The target is a PRC-barrel domain-containing protein from the Methanosarcinales, and the binder is an 86-residue miniprotein.

Target sequence: MAKVFAKNLSNKQVMATDGTELGVLNNIVMDGKTGELEDLIVKPDIGLDTSKYQKDGQYIIVPFESVSAIKDYIVVDKTMAKGLPFDRD

Starting binder: DEDELEEGDEDVEFEVKGIELGPDYIIVRLRGRARDARVMIRRVRRNLERVARRLGYRPTIDVFIEELGEEAEIEIKASLERRRSQ

Predicted starting complex, target first:
């Protein structure tokens, strides 16, 4: 398994395209073979319903493919941010 | 010696030391074998450029390499320039 949790120092906030705040970026996952940015690891806001997201402990896993902006906020497409991991067995 | 990774364009693996997402840059820091540096850089650069273009930026890629014996430490910085609209 080549996936690696990389340290993230920016602490950017993550929000959905409809304005819903998801939480704060904690880590980023990159594939150590392909160099692809795979996932954002997000500390969800207390009020967020996380039932439709993949989880890692207290964090949610948001596919990097859902990202649409990284300026002041990391903005993700809400539909793409939810769902099952792409390569789950 | 069973890590028969294909050399060149093959299954190169590298350690991701860190990723930094700034307001208008992305930095990726890697460590691996010096002989794999080209492949590592190409793969990460390609992905950073794809990400930047999808987000509407024009990336500028800077690469810094420090080779020590058979290992290399690599820093790849994608500076994300906002397109001035119109």
């Amino acid at each position: 398994m080549a996936k690696v949790f990389a340290k993230n120092l920016s602490n950017k906030q993550v929000m959905a395209t409809d304005g819903t705040e998801l939480g704060v970026l904690n880590n980023i996952v990159m594939d150590g073979k392909t160099g692809e940015l795979e996932d954002l690891i997000v500390k969800p806001d207390i009020g967020l319903d996380t039932s439709k997201y993949q989880k890692d402990g207290q964090y949610i896993i948001v596919p990097f493919e859902s990202v649409s902006a990284i300026k002041d906020y990391i903005v993700v497409d809400k539909t793409m941010a939810k769902g099952l991991p792409f390569d789950r067995d | 010696d069973e890590d028969e990774l294909e050399e060149g364009d093959e299954d190169v693996e590298f350690e991701v030391k860190g990723i930094e997402l700034g307001p208008d840059y992305i930095i990726v820091r890697l460590r691996g074998r010096a002989r794999d540096a080209r492949v590592m850089i190409r793969r990460v650069r390609r992905n950073l450029e794809r990400v930047a273009r999808r987000l509407g930026y024009r990336p500028t890629i800077d690469v810094f390499i420090e080779e020590l014996g058979e290992e290399a430490e690599i820093e790849i910085k994608a500076s994300l320039e906002r397109r001035r609209s119109q």

The site combines a hydrophobic surface (target I28, M30, L37, F64 and I70) with exposed backbone around K7, G32 and E65. All structures and binding changes here are computed, not measured. Each trial mutates the reference, the best design so far. Mutations are always in the binder, and the residues they contact belong to the target.

## Trial 1

I19A, R54S and Y57W come together. Strand residue I19 rests on target A6, I28 and M30, helix residue R54 hydrogen-bonds to the backbone of F64, E65 and V67, and Y57 grazes I70 and K71.

The variant is predicted to perform worse than the reference, which stays. It has no reliable pose, but shortening I19 and R54 plausibly sacrifices packing and hydrogen bonds.

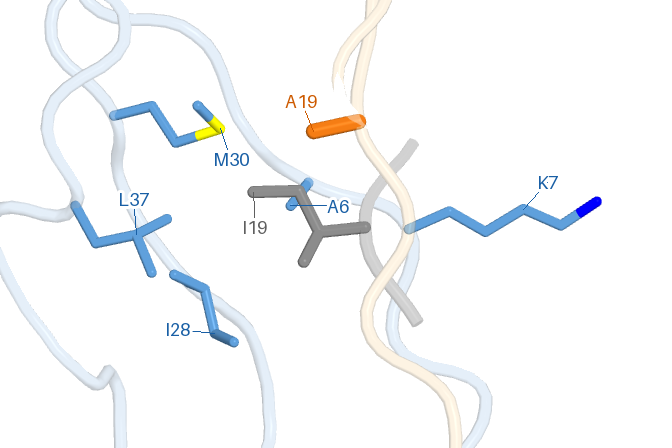
I19A beside target A6, I28 and M30, with the old side chain gray, the new one orange and target residues blue. These views use one predicted model apiece and draw its polar contacts as dashes; some don't hold up in repeat predictions, and the text doesn't count them.

## Trial 2

E13S, L21K and R43I alter residues touching target K33, I28 and T34, respectively. R43 also bonds to the K33 backbone.

The variant loses much of its predicted affinity. Its placement is uncertain, though a lysine beside hydrophobic I28 is a likely cost.

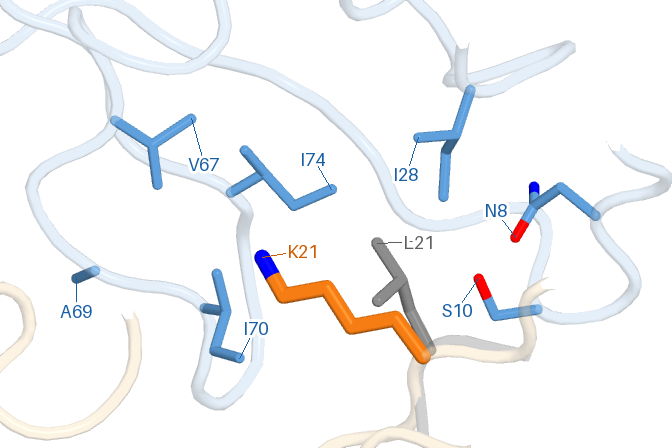
L21K, overlaid on the reference pose, near target I28 and I70.

## Trial 3

The mutations are G18L, I19D, D24W and N47T. G18 skims target A6 and K7 beside the packed I19, D24 has no steady partner, and N47 bonds to the T34 backbone.

Together they greatly weaken modelled binding, and no dependable pose emerges. Burying aspartate's charge at position 19 may be the main penalty.

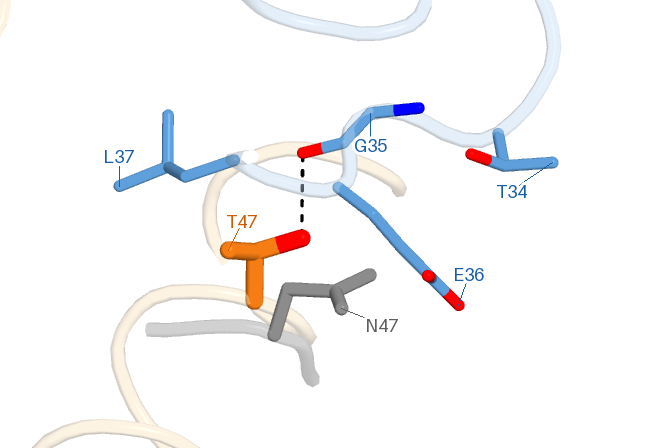
N47T beside target T34, G35 and E36.

## Trial 4

E13N and F14W change a loop lying against target K33, G18M a glancing strand position, and V51M a helix contact with F64.

Carrying these, the binder is expected to roughly match the reference, which is retained. W14 keeps the backbone bond to G32 but loses its packing, while N13 and M51 keep their partners. Gains and losses elsewhere may balance this.

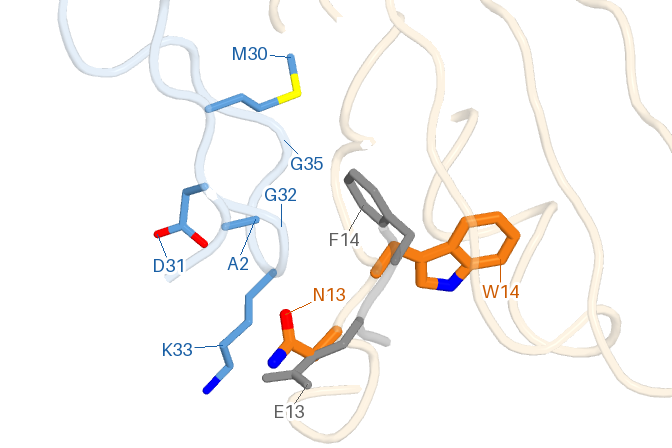
F14W and E13N near target G32 and K33.

## Trial 5

L21S replaces the leucine on target I28. P23W and V44Q alter faint contacts, near I70 and G35 respectively.

In the model, this variant performs far worse than the reference and cannot be placed confidently. Serine probably leaves I28 uncovered, although either larger replacement could also interfere.

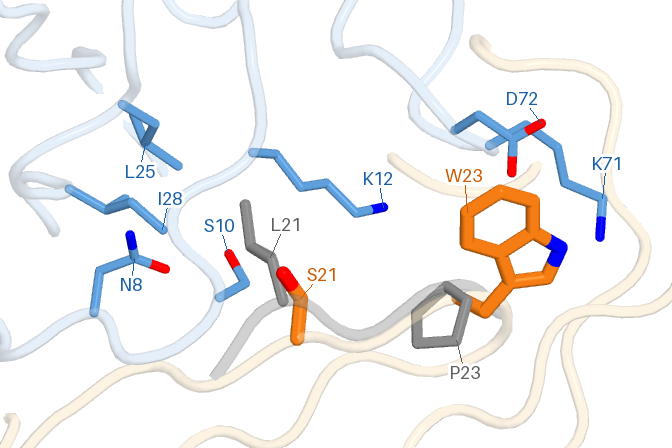
L21S and P23W, overlaid on the reference pose, near target K12, I28 and K71.

## Trial 6

R54E reverses the charge of the backbone-binding arginine, while Y57F and L80I change residues that respectively brush and press against target I70.

The variant loses predicted affinity. None of the new residues holds a steady contact. Glutamate cannot donate arginine's hydrogen bonds and may be repelled by target E65.

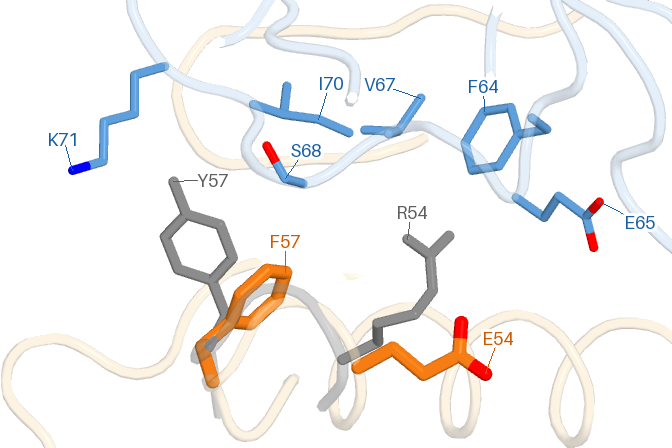
R54E and Y57F near target E65, V67 and I70.

## Trial 7

V16P, I19V and V51I reshape hydrophobic contacts: V16 with target V4 and M30, I19 with A6, I28 and M30, and V51 with F64.

These mutations strengthen computed binding, and the variant becomes the reference. P16 adds G32, V19 trades M30 for L37, and I51 reaches L37 as well as F64. A closer fit around L37 may explain the gain, but no mutation is tested alone.

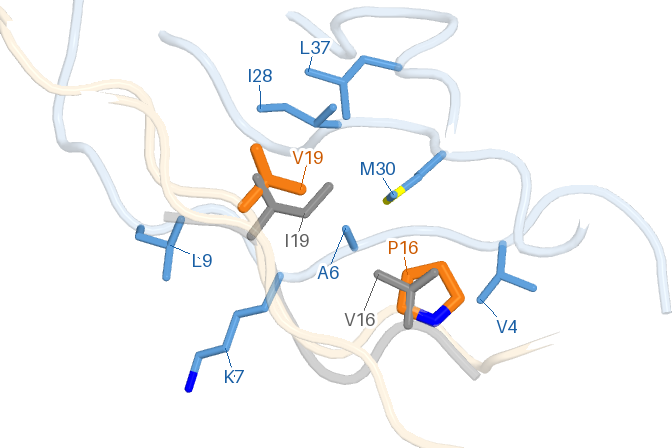
I19V and V16P among target V4, I28, M30 and L37.

## Trial 8

E13Q, P16T, G22L and R54M come next. E13 touches target K33, P16 covers V4, M30 and G32, G22's backbone bonds to K12, and R54 bonds to E65 and V67.

The predicted interaction is far weaker than the reference's, with no trustworthy pose. Methionine cannot supply arginine's hydrogen bonds, and losing proline may loosen the strand.

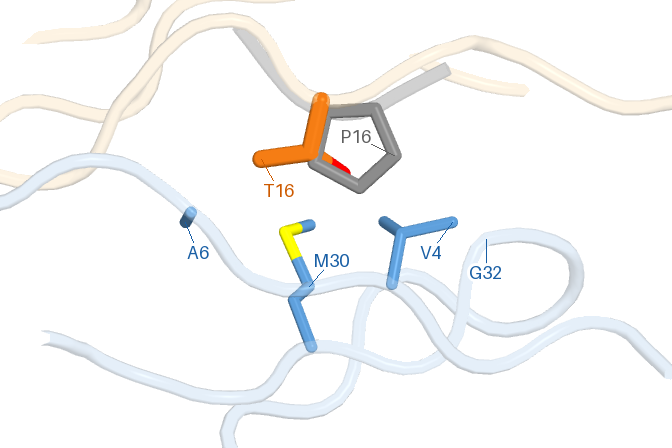
P16T near target V4, M30 and G32.

## Trial 9

V19K and L30I change residues resting on target I28 and L37, and on M30, respectively. N47G and R54L replace helix side chains that bond to target backbone.

The variant is predicted to fare far worse, and its pose is unresolved. A buried lysine and missing hydrogen-bond donors are both plausible causes.

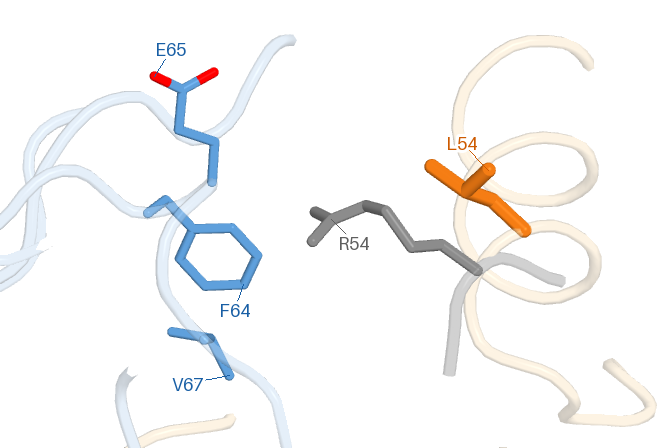
R54L, overlaid on the reference pose, beside target F64, E65 and V67.

## Trial 10

The mutations are E13D, K17L, G18S and G22S. E13 lies against target K33, K17 and G18 graze K7, and G22 bonds to K12.

The variant gains predicted affinity and becomes the reference. D13 stays on K33, L17 makes a backbone bond with K7, and S18 meets K7 and L9, although S22 loses the K12 bond. Binder N47 also bonds to the L37 backbone. Better strand pairing may contribute.

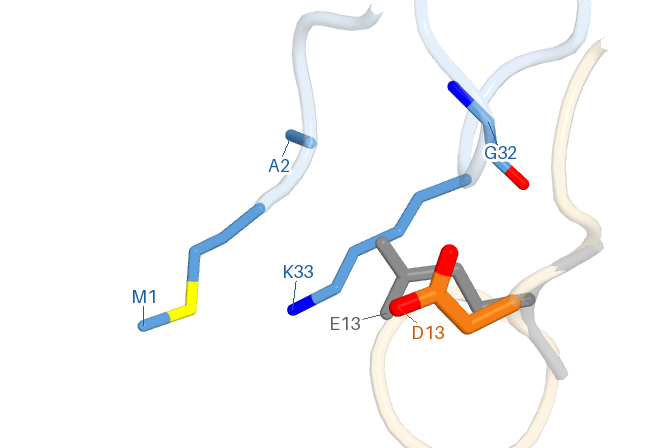
E13D near target G32 and K33.

## Trial 11

V12K and S22M alter marginal contacts, near target G32 and K12 respectively. I51M replaces the isoleucine on L37 and F64.

The set weakens modelled binding and is dropped. M51 keeps both partners, while binder N47 shifts its bonding from L37 to T34 and G35. These contacts do not clearly explain the loss.

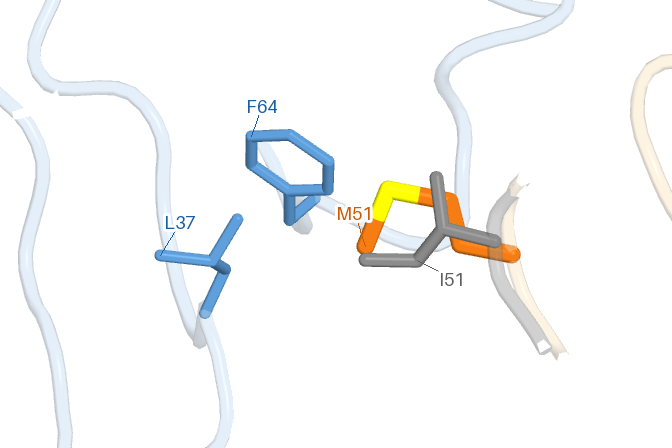
I51M beside target L37 and F64.

## Trial 12

V19G and L21P change strand residues that both cover target I28 and make backbone hydrogen bonds. L30I alters an M30 contact, and R54W replaces the donor to E65 and V67.

With these, the binder is expected to interact far more weakly, and no pose is convincing. Glycine offers no side chain and proline no backbone NH, so the strand may lose both packing and pairing.

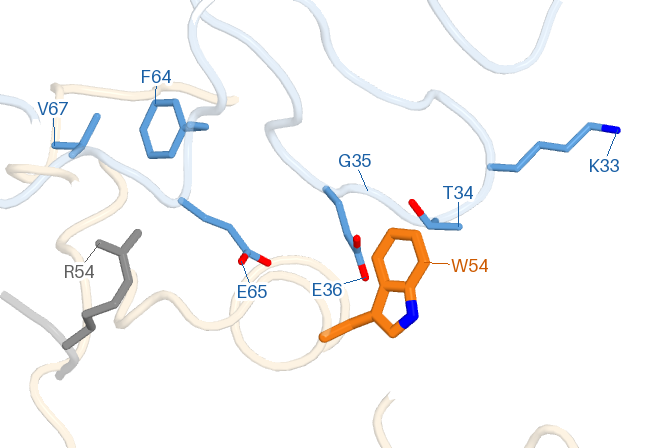
R54W, overlaid on the reference pose, near target F64, E65 and V67.

## Trial 13

L5A and R83P in loops, and S79V in a strand, change residues without lasting target contacts.

The variant performs about on par with the reference in the prediction and is not kept. The new residues also stay off the interface, which probably explains the tolerance.

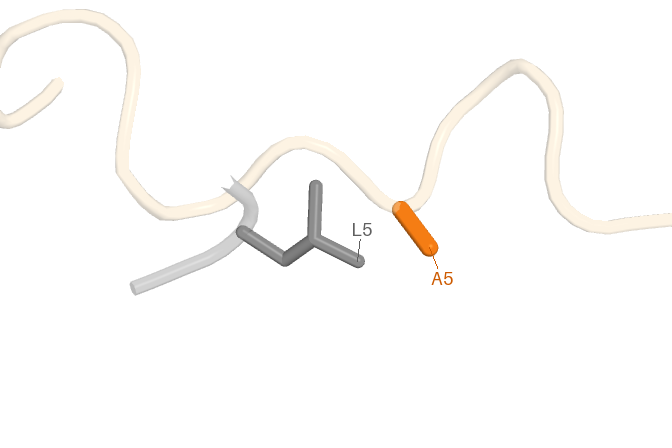
L5A, with the old binder overlaid on the new pose and no target residue close enough to draw.

## Trial 14

This trial combines P16V, L21A, R50S and I51L. P16 sits on the target's M30 patch, L21 on I28 and F64, and I51 on L37 and F64. R50 has no steady partner.

Predicted affinity falls sharply. V16 retains only M30, L51 only F64, and A21 scarcely reaches the target. Binder L17 and S18 lose their K7 contacts too, suggesting that poorer packing loosens the whole strand.

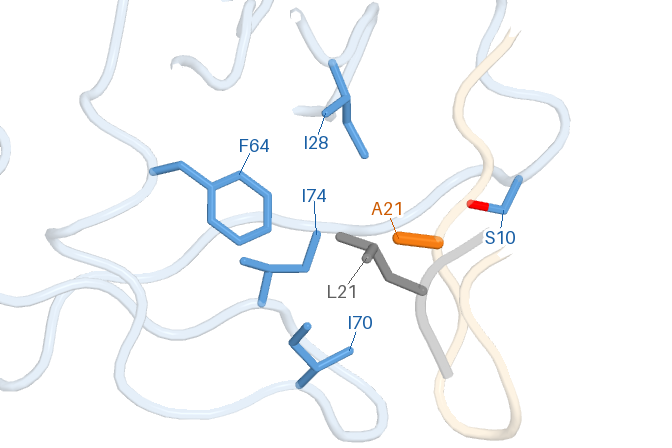
L21A near target S10, I28 and F64.

## Trial 15

D1S, E6A and Y57L in loops, and E49R in the helix, replace residues with no persistent target contact.

They strengthen predicted binding, and all are carried forward. None makes a steady contact, although binder P23 now settles against I70. The contacts say little about why; removing three acidic side chains might act through overall charge.

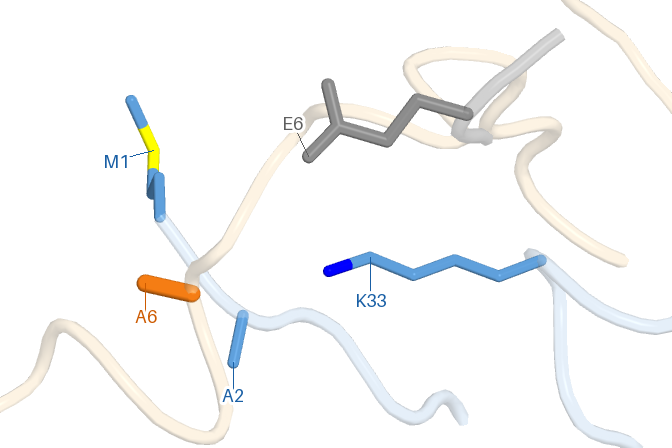
E6A, with the old binder overlaid on the new pose, near target M1, A2 and K33.

## Trial 16

The mutations are S18T, L21F and I51D. In this reference S18 has no steady partner, L21 touches target I28, F64, I70 and I74, and I51 spans L37 and F64.

The modelled interaction is weaker than that of the reference, which stays. T18 reaches L9 and F21 adds K12 and L25, but D51 loses L37 and binder P23 leaves I70. A charge against F64 may outweigh the added packing.

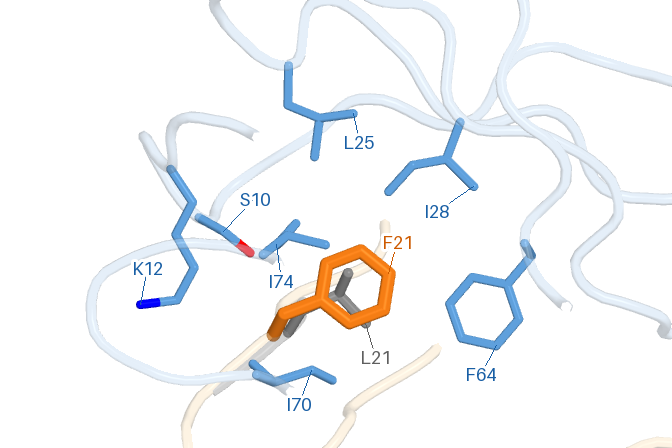
L21F among target K12, L25, I28 and F64.

## What the predictions favor

The best design comes from trial 15 and includes the mutations of trials 7 and 10. It is predicted to bind far better than the start, with a confidently modelled interface.

Final binder: SEDELAEGDEDVDFEPLSVELSPDYIIVRLRGRARDARVMIRRVRRNLRRIARRLGLRPTIDVFIEELGEEAEIEIKASLERRRSQ

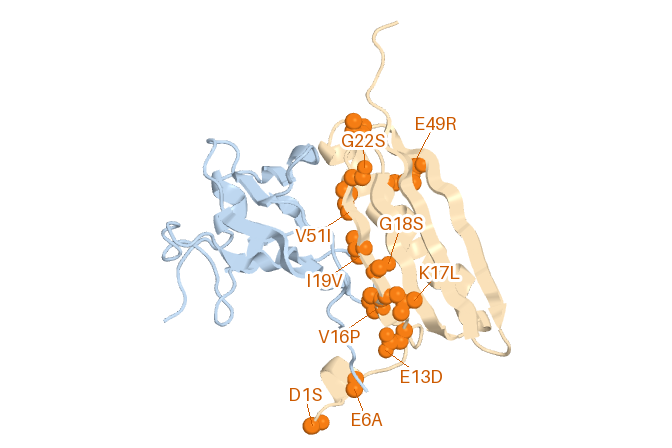
The final complex, with the target pale blue, the binder pale orange and side chains that differ from the start as orange spheres.

Because mutations always come in groups, preferences at single positions are inferences. The predictions favor a strand that hydrogen-bonds to the target while presenting compact hydrophobic side chains: proline at 16 on target M30, valine at 19 on I28 and L37, and leucine at 21 among I28, F64, I70 and I74. Binder I26, V28, L30 and L55 extend this nonpolar cover, though only L30 is ever varied.

On the helix, they favor isoleucine at 51 against target L37 and F64, and arginine at 54 to bond with the backbone around E65. Binder R43 and the backbone of F14 hold the target's G32–K33 loop.

The predictions argue against charged or very small residues at 19 and 21, aspartate at 51, and replacing R54. Every variant with such a change is expected to bind more weakly than its reference.